Biochemist: The target is a ferredoxin from Turicibacter, or possibly one domain of it, and the site is a helical surface where greasy side chains lie among charged ones. How does a nanobody cover the first kind while satisfying the second?

Target sequence: MSTRYQECVDECLACMKACNFCFNACLIDDHMEPFAHCIHLTKDCADICSFVAKALSSQTNFKNQLCQVCAEICRVCSVECMKHAHTYQHCLRCAQACESCAIACDKVLEVY

Starting nanobody: EVQLVESGGGLVQAGGSLRLSCVASGIISSGHGMAWYRQPPGNERDWVATIIVRITEYADSVKGRFTVSRDNAKNTLYLQMNSLEPEDTATYYCWDLRNVIWGQGTLVTVSS

A model of the two together, with the target as the first chain:
């Protein structure tokens, strides 16, 4: 597996972990209402990242389609988490992980 | 290292417009998330707008009035503010997700 594909797998796994942690942290916060979109997007982002990591590792025929969707979902999730990133560490870490994953997906697509 | 310098603030009448600039003194790309925050007098910093590549998001209070954009060749982030209201009075800060750094701020005063 090429270096850019291995980097993408690694970034997707890191992003899945950060999104799942952020998802749970947002759910148990007393102020859940501001996190409603963050909760939904981190769930979607974790799910697509998990799937893409598995698919790339098994040499999918659909790497371009999956990386394109993953990068877009990660960017949208990163933008949402950035709303809270200066106050909440879990949002900062999630936003950073989603940014990195989107960049790694772009490298698989040979797009910057 | 990256440094951010905001400019373009000033005194404006309600209903007026201003364009803020944030110049980065380092390598940034459209894949790096950047945001505008504002701190009204005597209050905490509030998120205003975020951009990653062409994906943007805005606080509800500024949607339709403010537009965030970037010029990567100039390493510059912009905030176009239209239909300004007295409630928009604040010090505006540029923020970079990857390096977790702030600019020094530019003051915007909207008189009624």

Structural biologist: All the structures and binding changes here are computed, not measured. Numbering is sequential along each chain, with no antibody scheme. At the start, the binder's T50, I52, W95 and L97 surround the target's M82. Binder CDR2 lies along target R75 and V79, CDR3 reaches target L92 and Q96, and the backbone of binder G33 hydrogen-bonds to target E99. Each variant is compared with the parent, the best design so far.

Biochemist: Is I52L, in CDR2, harmful or helpful?

Structural biologist: Neither, the predictions suggest. Isoleucine lies against the target's R75, S78, V79 and M82. Leucine, branching farther from the backbone, keeps R75 and V79 but trades the others for E99. Binder R54 gains a salt bridge to target D106 while nearing the like-charged R75, so gains and losses may cancel. The parent stays.

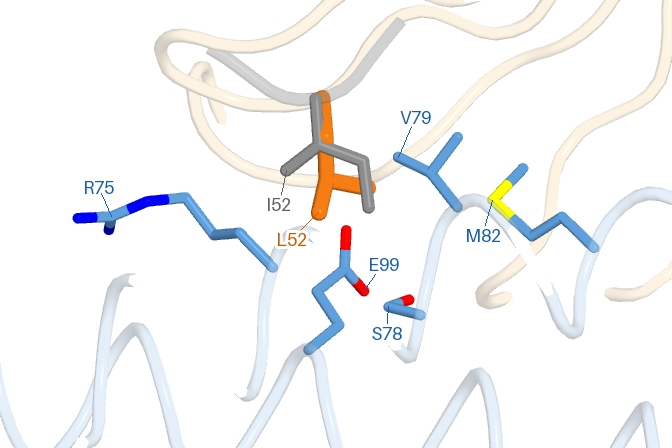
I52L beside target R75, V79, M82 and E99, with the old side chain gray, the new one orange and target residues blue. The close-ups each come from a single predicted structure, whose polar contacts are dashed; some don't hold up in repeat predictions, and the text doesn't count them.

Biochemist: Is G33I/L97F, in CDR1 and CDR3, tolerated without loss of affinity?

Structural biologist: No, predicted affinity falls sharply. In the parent, G33 bonds to target E99, while L97 nestles among target M82, A95, Q96 and E99. The variant cannot be placed reliably, so there are no new contacts to read. Both replacements add bulk, and either might crowd the interface.

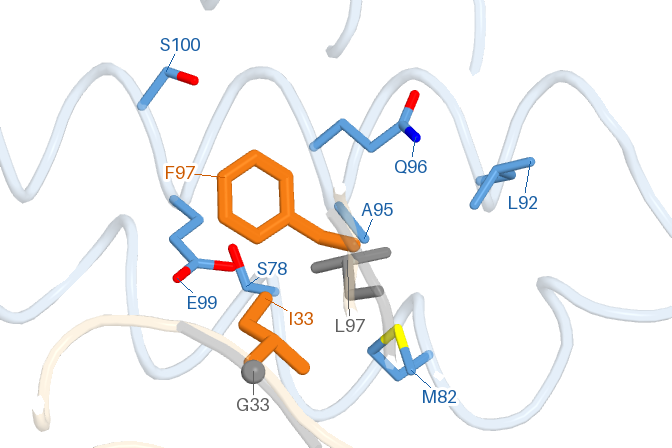
G33I/L97F with target M82, A95, Q96 and E99.

Biochemist: Would T50A/I52L, both in CDR2, hurt the binder's grip?

Structural biologist: No, it should improve it, and this becomes the parent. Alanine keeps threonine's contact with target M82 and gives up V79, while L52 sits as it did alone. Since I52L alone changes little, T50A seems to make the difference, at least alongside leucine. Perhaps a small side chain without a hydroxyl suits this greasy spot.

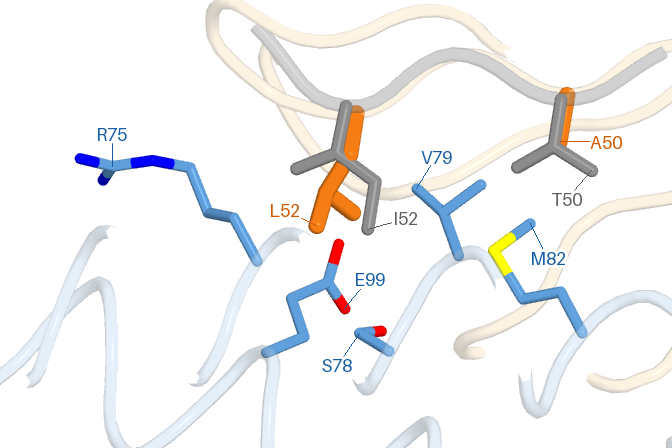
T50A/I52L with target R75, V79, M82 and E99.

Biochemist: Does L52M/L97I/V100L help or harm?

Structural biologist: It harms predicted binding. M52 exchanges target V79 for S78, I97 keeps leucine's partners, and L100, in CDR3, loses valine's hold on target L92. Binder H32 also slips off target E99. The lost hydrophobic contacts could matter, but no replacement can be singled out.

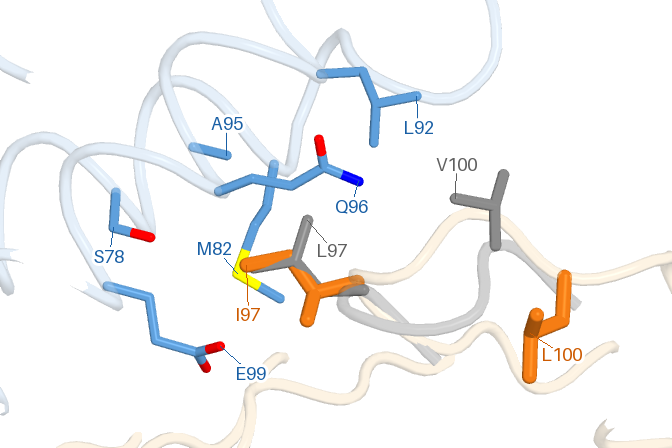
The L97I and V100L replacements near target M82, L92 and Q96.

Biochemist: Can CDR1 take H32E without losing affinity?

Structural biologist: Yes, predicted affinity is about unchanged, and the parent stays. Histidine rests against target E99 and I103, whereas glutamate only grazes E99. An acid is an unpromising neighbor for another acid, but the histidine's contacts apparently contribute little.

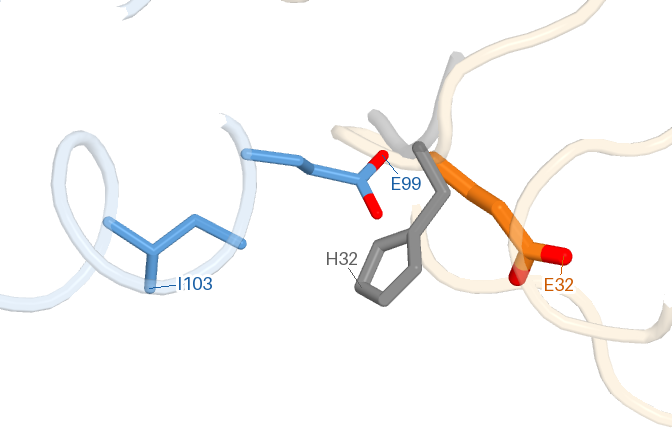
H32E beside target E99 and I103.

Biochemist: Would L52S loosen the grip?

Structural biologist: No, binding should hold steady, so the parent is kept. Serine gives up leucine's contacts with target V79 and E99 but hydrogen-bonds to R75, as does the backbone of binder G31. Binder R54 loses both its bridge to target D106 and its closeness to R75. Polar bonding may make up for lost packing.

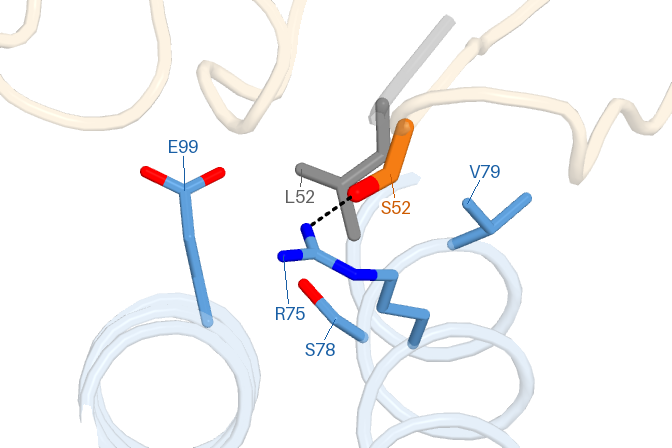
L52S with target R75, V79 and E99.

Biochemist: Is G31K, in CDR1, helpful or harmful?

Structural biologist: Helpful, by the prediction, and it is carried forward. Glycine hardly reaches target E99. Lysine lies against target I103 and forms a salt bridge with E110, plausibly using both its hydrocarbon stem and its charged tip. Elsewhere, binder E57 gains a bridge to target K83 and binder R54 loses its own to D106, so the benefit may not be purely local.

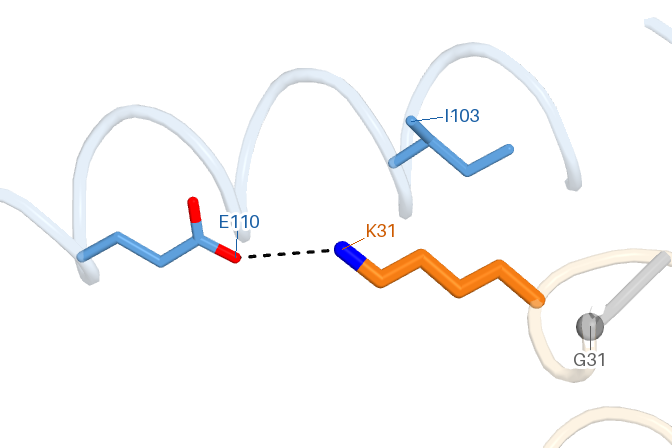
G31K with target I103 and E110.

Biochemist: Is affinity preserved with K31G/H32R/V53A?

Structural biologist: Yes, and it is even predicted to improve, making this the new parent. The bridge to target E110 disappears. R32 only skims target E99 and I103, like the histidine before it, and A53 in CDR2 largely withdraws from target R75. Binder R98 gains a backbone hydrogen bond to target Q96. Arginine might suit the acidic surroundings, but the contacts don't really explain the gain.

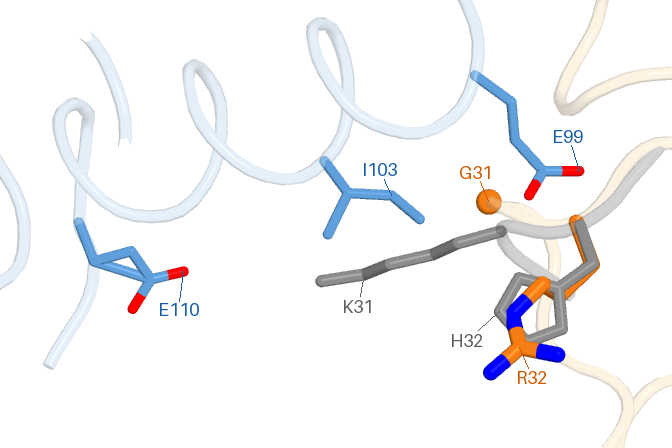
The K31G and H32R replacements near target E99, I103 and E110.

Biochemist: Would L97N weaken the hold?

Structural biologist: Yes, it is expected to. Asparagine still touches target M82, A95 and Q96, keeps the backbone bond to Q96, and adds hydrogen bonds to E99 and the backbone of A95. I infer that these don't repay the cost of stripping water from an amide and losing leucine's nonpolar surface.

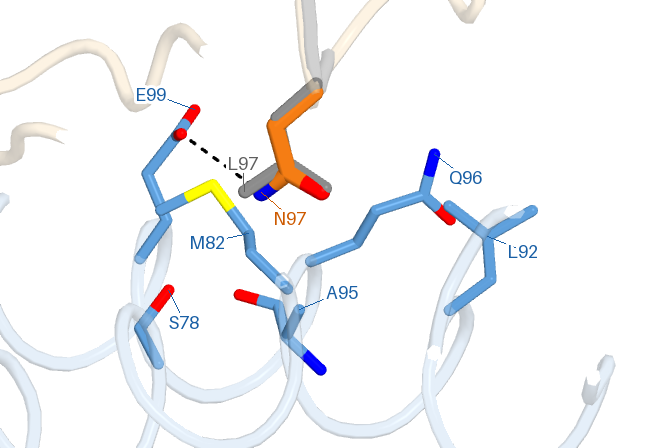
L97N among target M82, A95, Q96 and E99.

Biochemist: Is T56I/E57Q, in CDR2, for better or worse?

Structural biologist: Neither, as modelled, so the parent stands. Position 56 goes from brushing target V79 to making no lasting contact. Q57 stays against V79 and loses glutamate's salt bridge to target K83, but it also escapes the like charge of target E80. Those effects may offset each other.

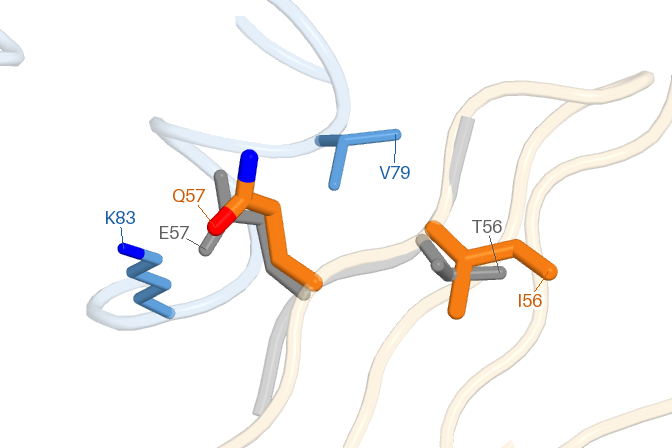
T56I/E57Q with target V79 and K83.

Biochemist: Does the binder tolerate A50T/I55V/T56I?

Structural biologist: No, predicted affinity is lost. T50 regains target V79, V55 keeps isoleucine's contacts with target R75, V76 and V79, and I56 again finds no steady partner. The loss fits the earlier advantage of alanine at 50, though shortening residue 55 could also contribute.

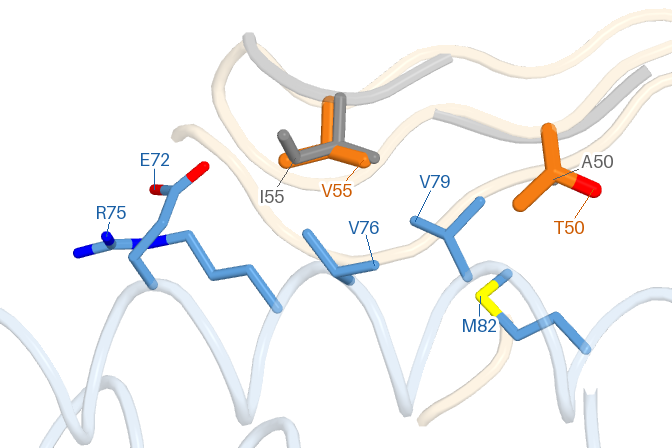
The A50T and I55V replacements near target R75, V76, V79 and M82.

Biochemist: Would L52Q/L97T hurt the grip?

Structural biologist: Yes, the model weakens it greatly. Q52 keeps target R75 and M82 but leaves E99. T97 still meets M82 and hydrogen-bonds to Q96 and E99, yet no longer fills the space against A95, Q96 and E99. Binder V100 also leaves target L92. Binder R98 makes new hydrogen bonds, but they apparently cannot replace the packing.

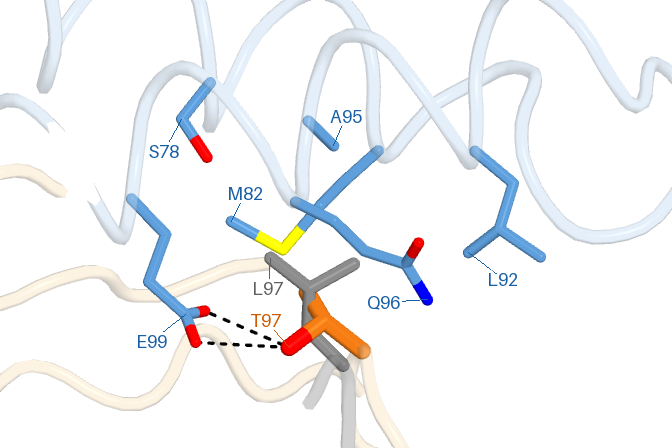
The L97T replacement among target M82, L92, A95, Q96 and E99.

Biochemist: Is G31T/L52G/L97S beneficial or damaging?

Structural biologist: Very damaging, according to the prediction. No dependable complex emerges, so I can only reason from the parent. Both leucines touch target M82 and E99, and shrinking them together probably removes much of the nonpolar cover. The share due to G31T is unknown.

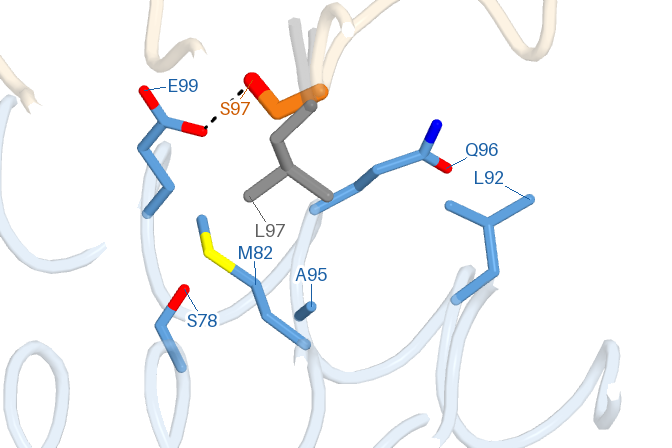
The L97S replacement with target M82, A95, Q96 and E99.

Biochemist: Does affinity survive G31Y/L97V?

Structural biologist: No, the computed loss is large. Y31 reaches target I103 and Y112, going beyond glycine's faint contacts. V97 keeps target M82 and the backbone bond to Q96, but loses the packing against A95, Q96 and E99. Being greasy may not be enough at 97 without leucine's reach, although the tyrosine could share the blame.

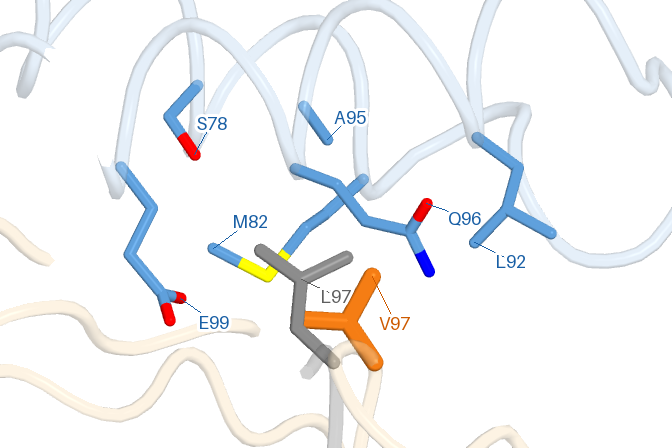
The L97V replacement beside target M82, A95, Q96 and E99.

Biochemist: Would R32Y/G33P, both in CDR1, compromise binding?

Structural biologist: Yes, it should weaken it severely. Y32 loses even arginine's light touch on the target. P33 presses against target M82 and E99, but proline has no backbone NH to donate, and glycine's hydrogen bond to E99 is gone. Binder L97 also loses E99, and binder R98 its backbone bond to target Q96. The disturbance thus seems to spread into CDR3.

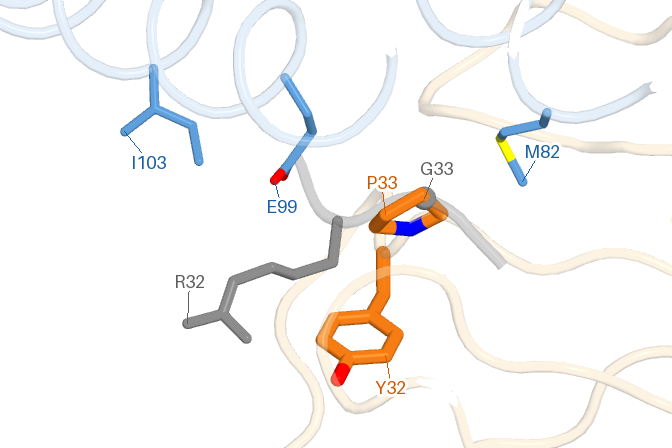
R32Y/G33P with target M82, E99 and I103.

Biochemist: Is G31P/L52F/R98K harmful or helpful?

Structural biologist: Apparently neither, in the model, and the parent remains. P31 just grazes target I103. F52 keeps target R75 and E99, exchanging M82 for S78 and A102. K98, in CDR3, retains the backbone bond to target Q96 but lacks arginine's salt bridge to E99. In this combination, the ring seems to fit and the bridge seems dispensable.

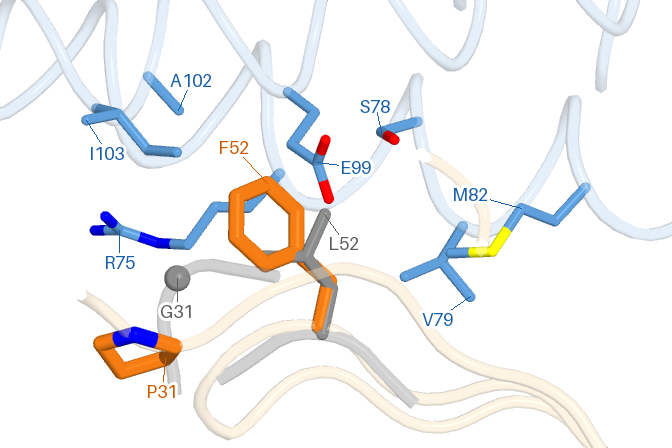
The G31P and L52F replacements near target R75, S78, E99, A102 and I103.

Biochemist: Is L52F/R54N/L97S tolerated?

Structural biologist: No, predicted affinity drops steeply. F52 finds the same partners as in the previous variant, and N54 skims target R75 where arginine had no stable contact. S97 hydrogen-bonds to target Q96 and E99 but loses all of leucine's packing. That makes serine the likeliest cause, though it isn't isolated here.

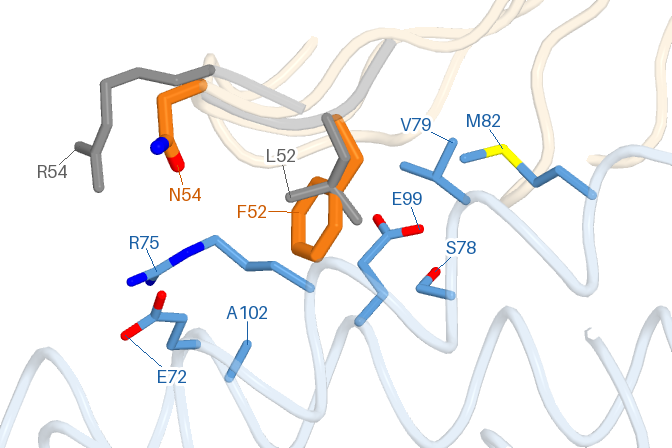
The L52F and R54N replacements near target R75, S78, E99 and A102.

Biochemist: Which design comes out best overall?

Structural biologist: The one carrying H32R/T50A/I52L/V53A relative to the start. It is predicted to bind far better, with a confidently modelled interface.

Final nanobody: EVQLVESGGGLVQAGGSLRLSCVASGIISSGRGMAWYRQPPGNERDWVAAILARITEYADSVKGRFTVSRDNAKNTLYLQMNSLEPEDTATYYCWDLRNVIWGQGTLVTVSS

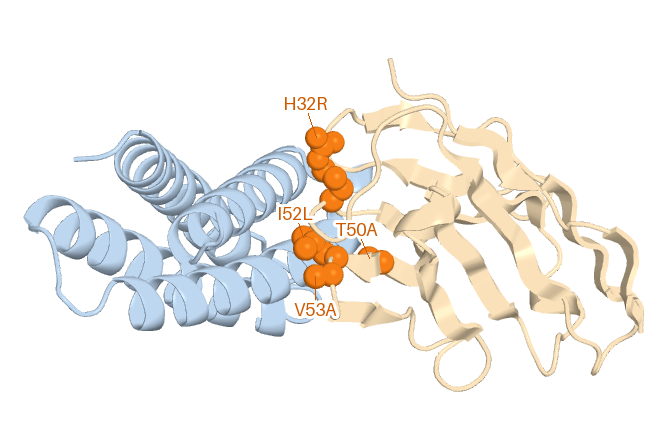
The whole final complex, with the target pale blue, the binder pale orange and side chains that differ from the start as orange spheres.

Biochemist: So what does this target want from a binder?

Structural biologist: The predictions favor close nonpolar cover around target M82, supplied by binder A50, L52, W95 and L97. Leucine at 97 is the clearest preference: every variant replacing it fares worse, although only asparagine is tested alone. They also favor a small residue at 50 and glycine at 33, with its backbone bond to target E99, though both rest on combined replacements.

Around that core, binder I55 covers target R75, V76 and V79, and binder V100 meets target L92. The framework's Y37 and W102 lie against target H86, and its W47 against target K83, but those framework positions are never varied. Position 52 is more forgiving, accepting isoleucine, leucine, serine or, in combination, phenylalanine. At the rim, lysine at 31 helps, but glycine there with R32 and A53 does better, and no single salt bridge looks essential.

The predictions argue against bulk or proline at 33, against shortening residue 97, and against trading its hydrophobic fit for extra hydrogen bonds.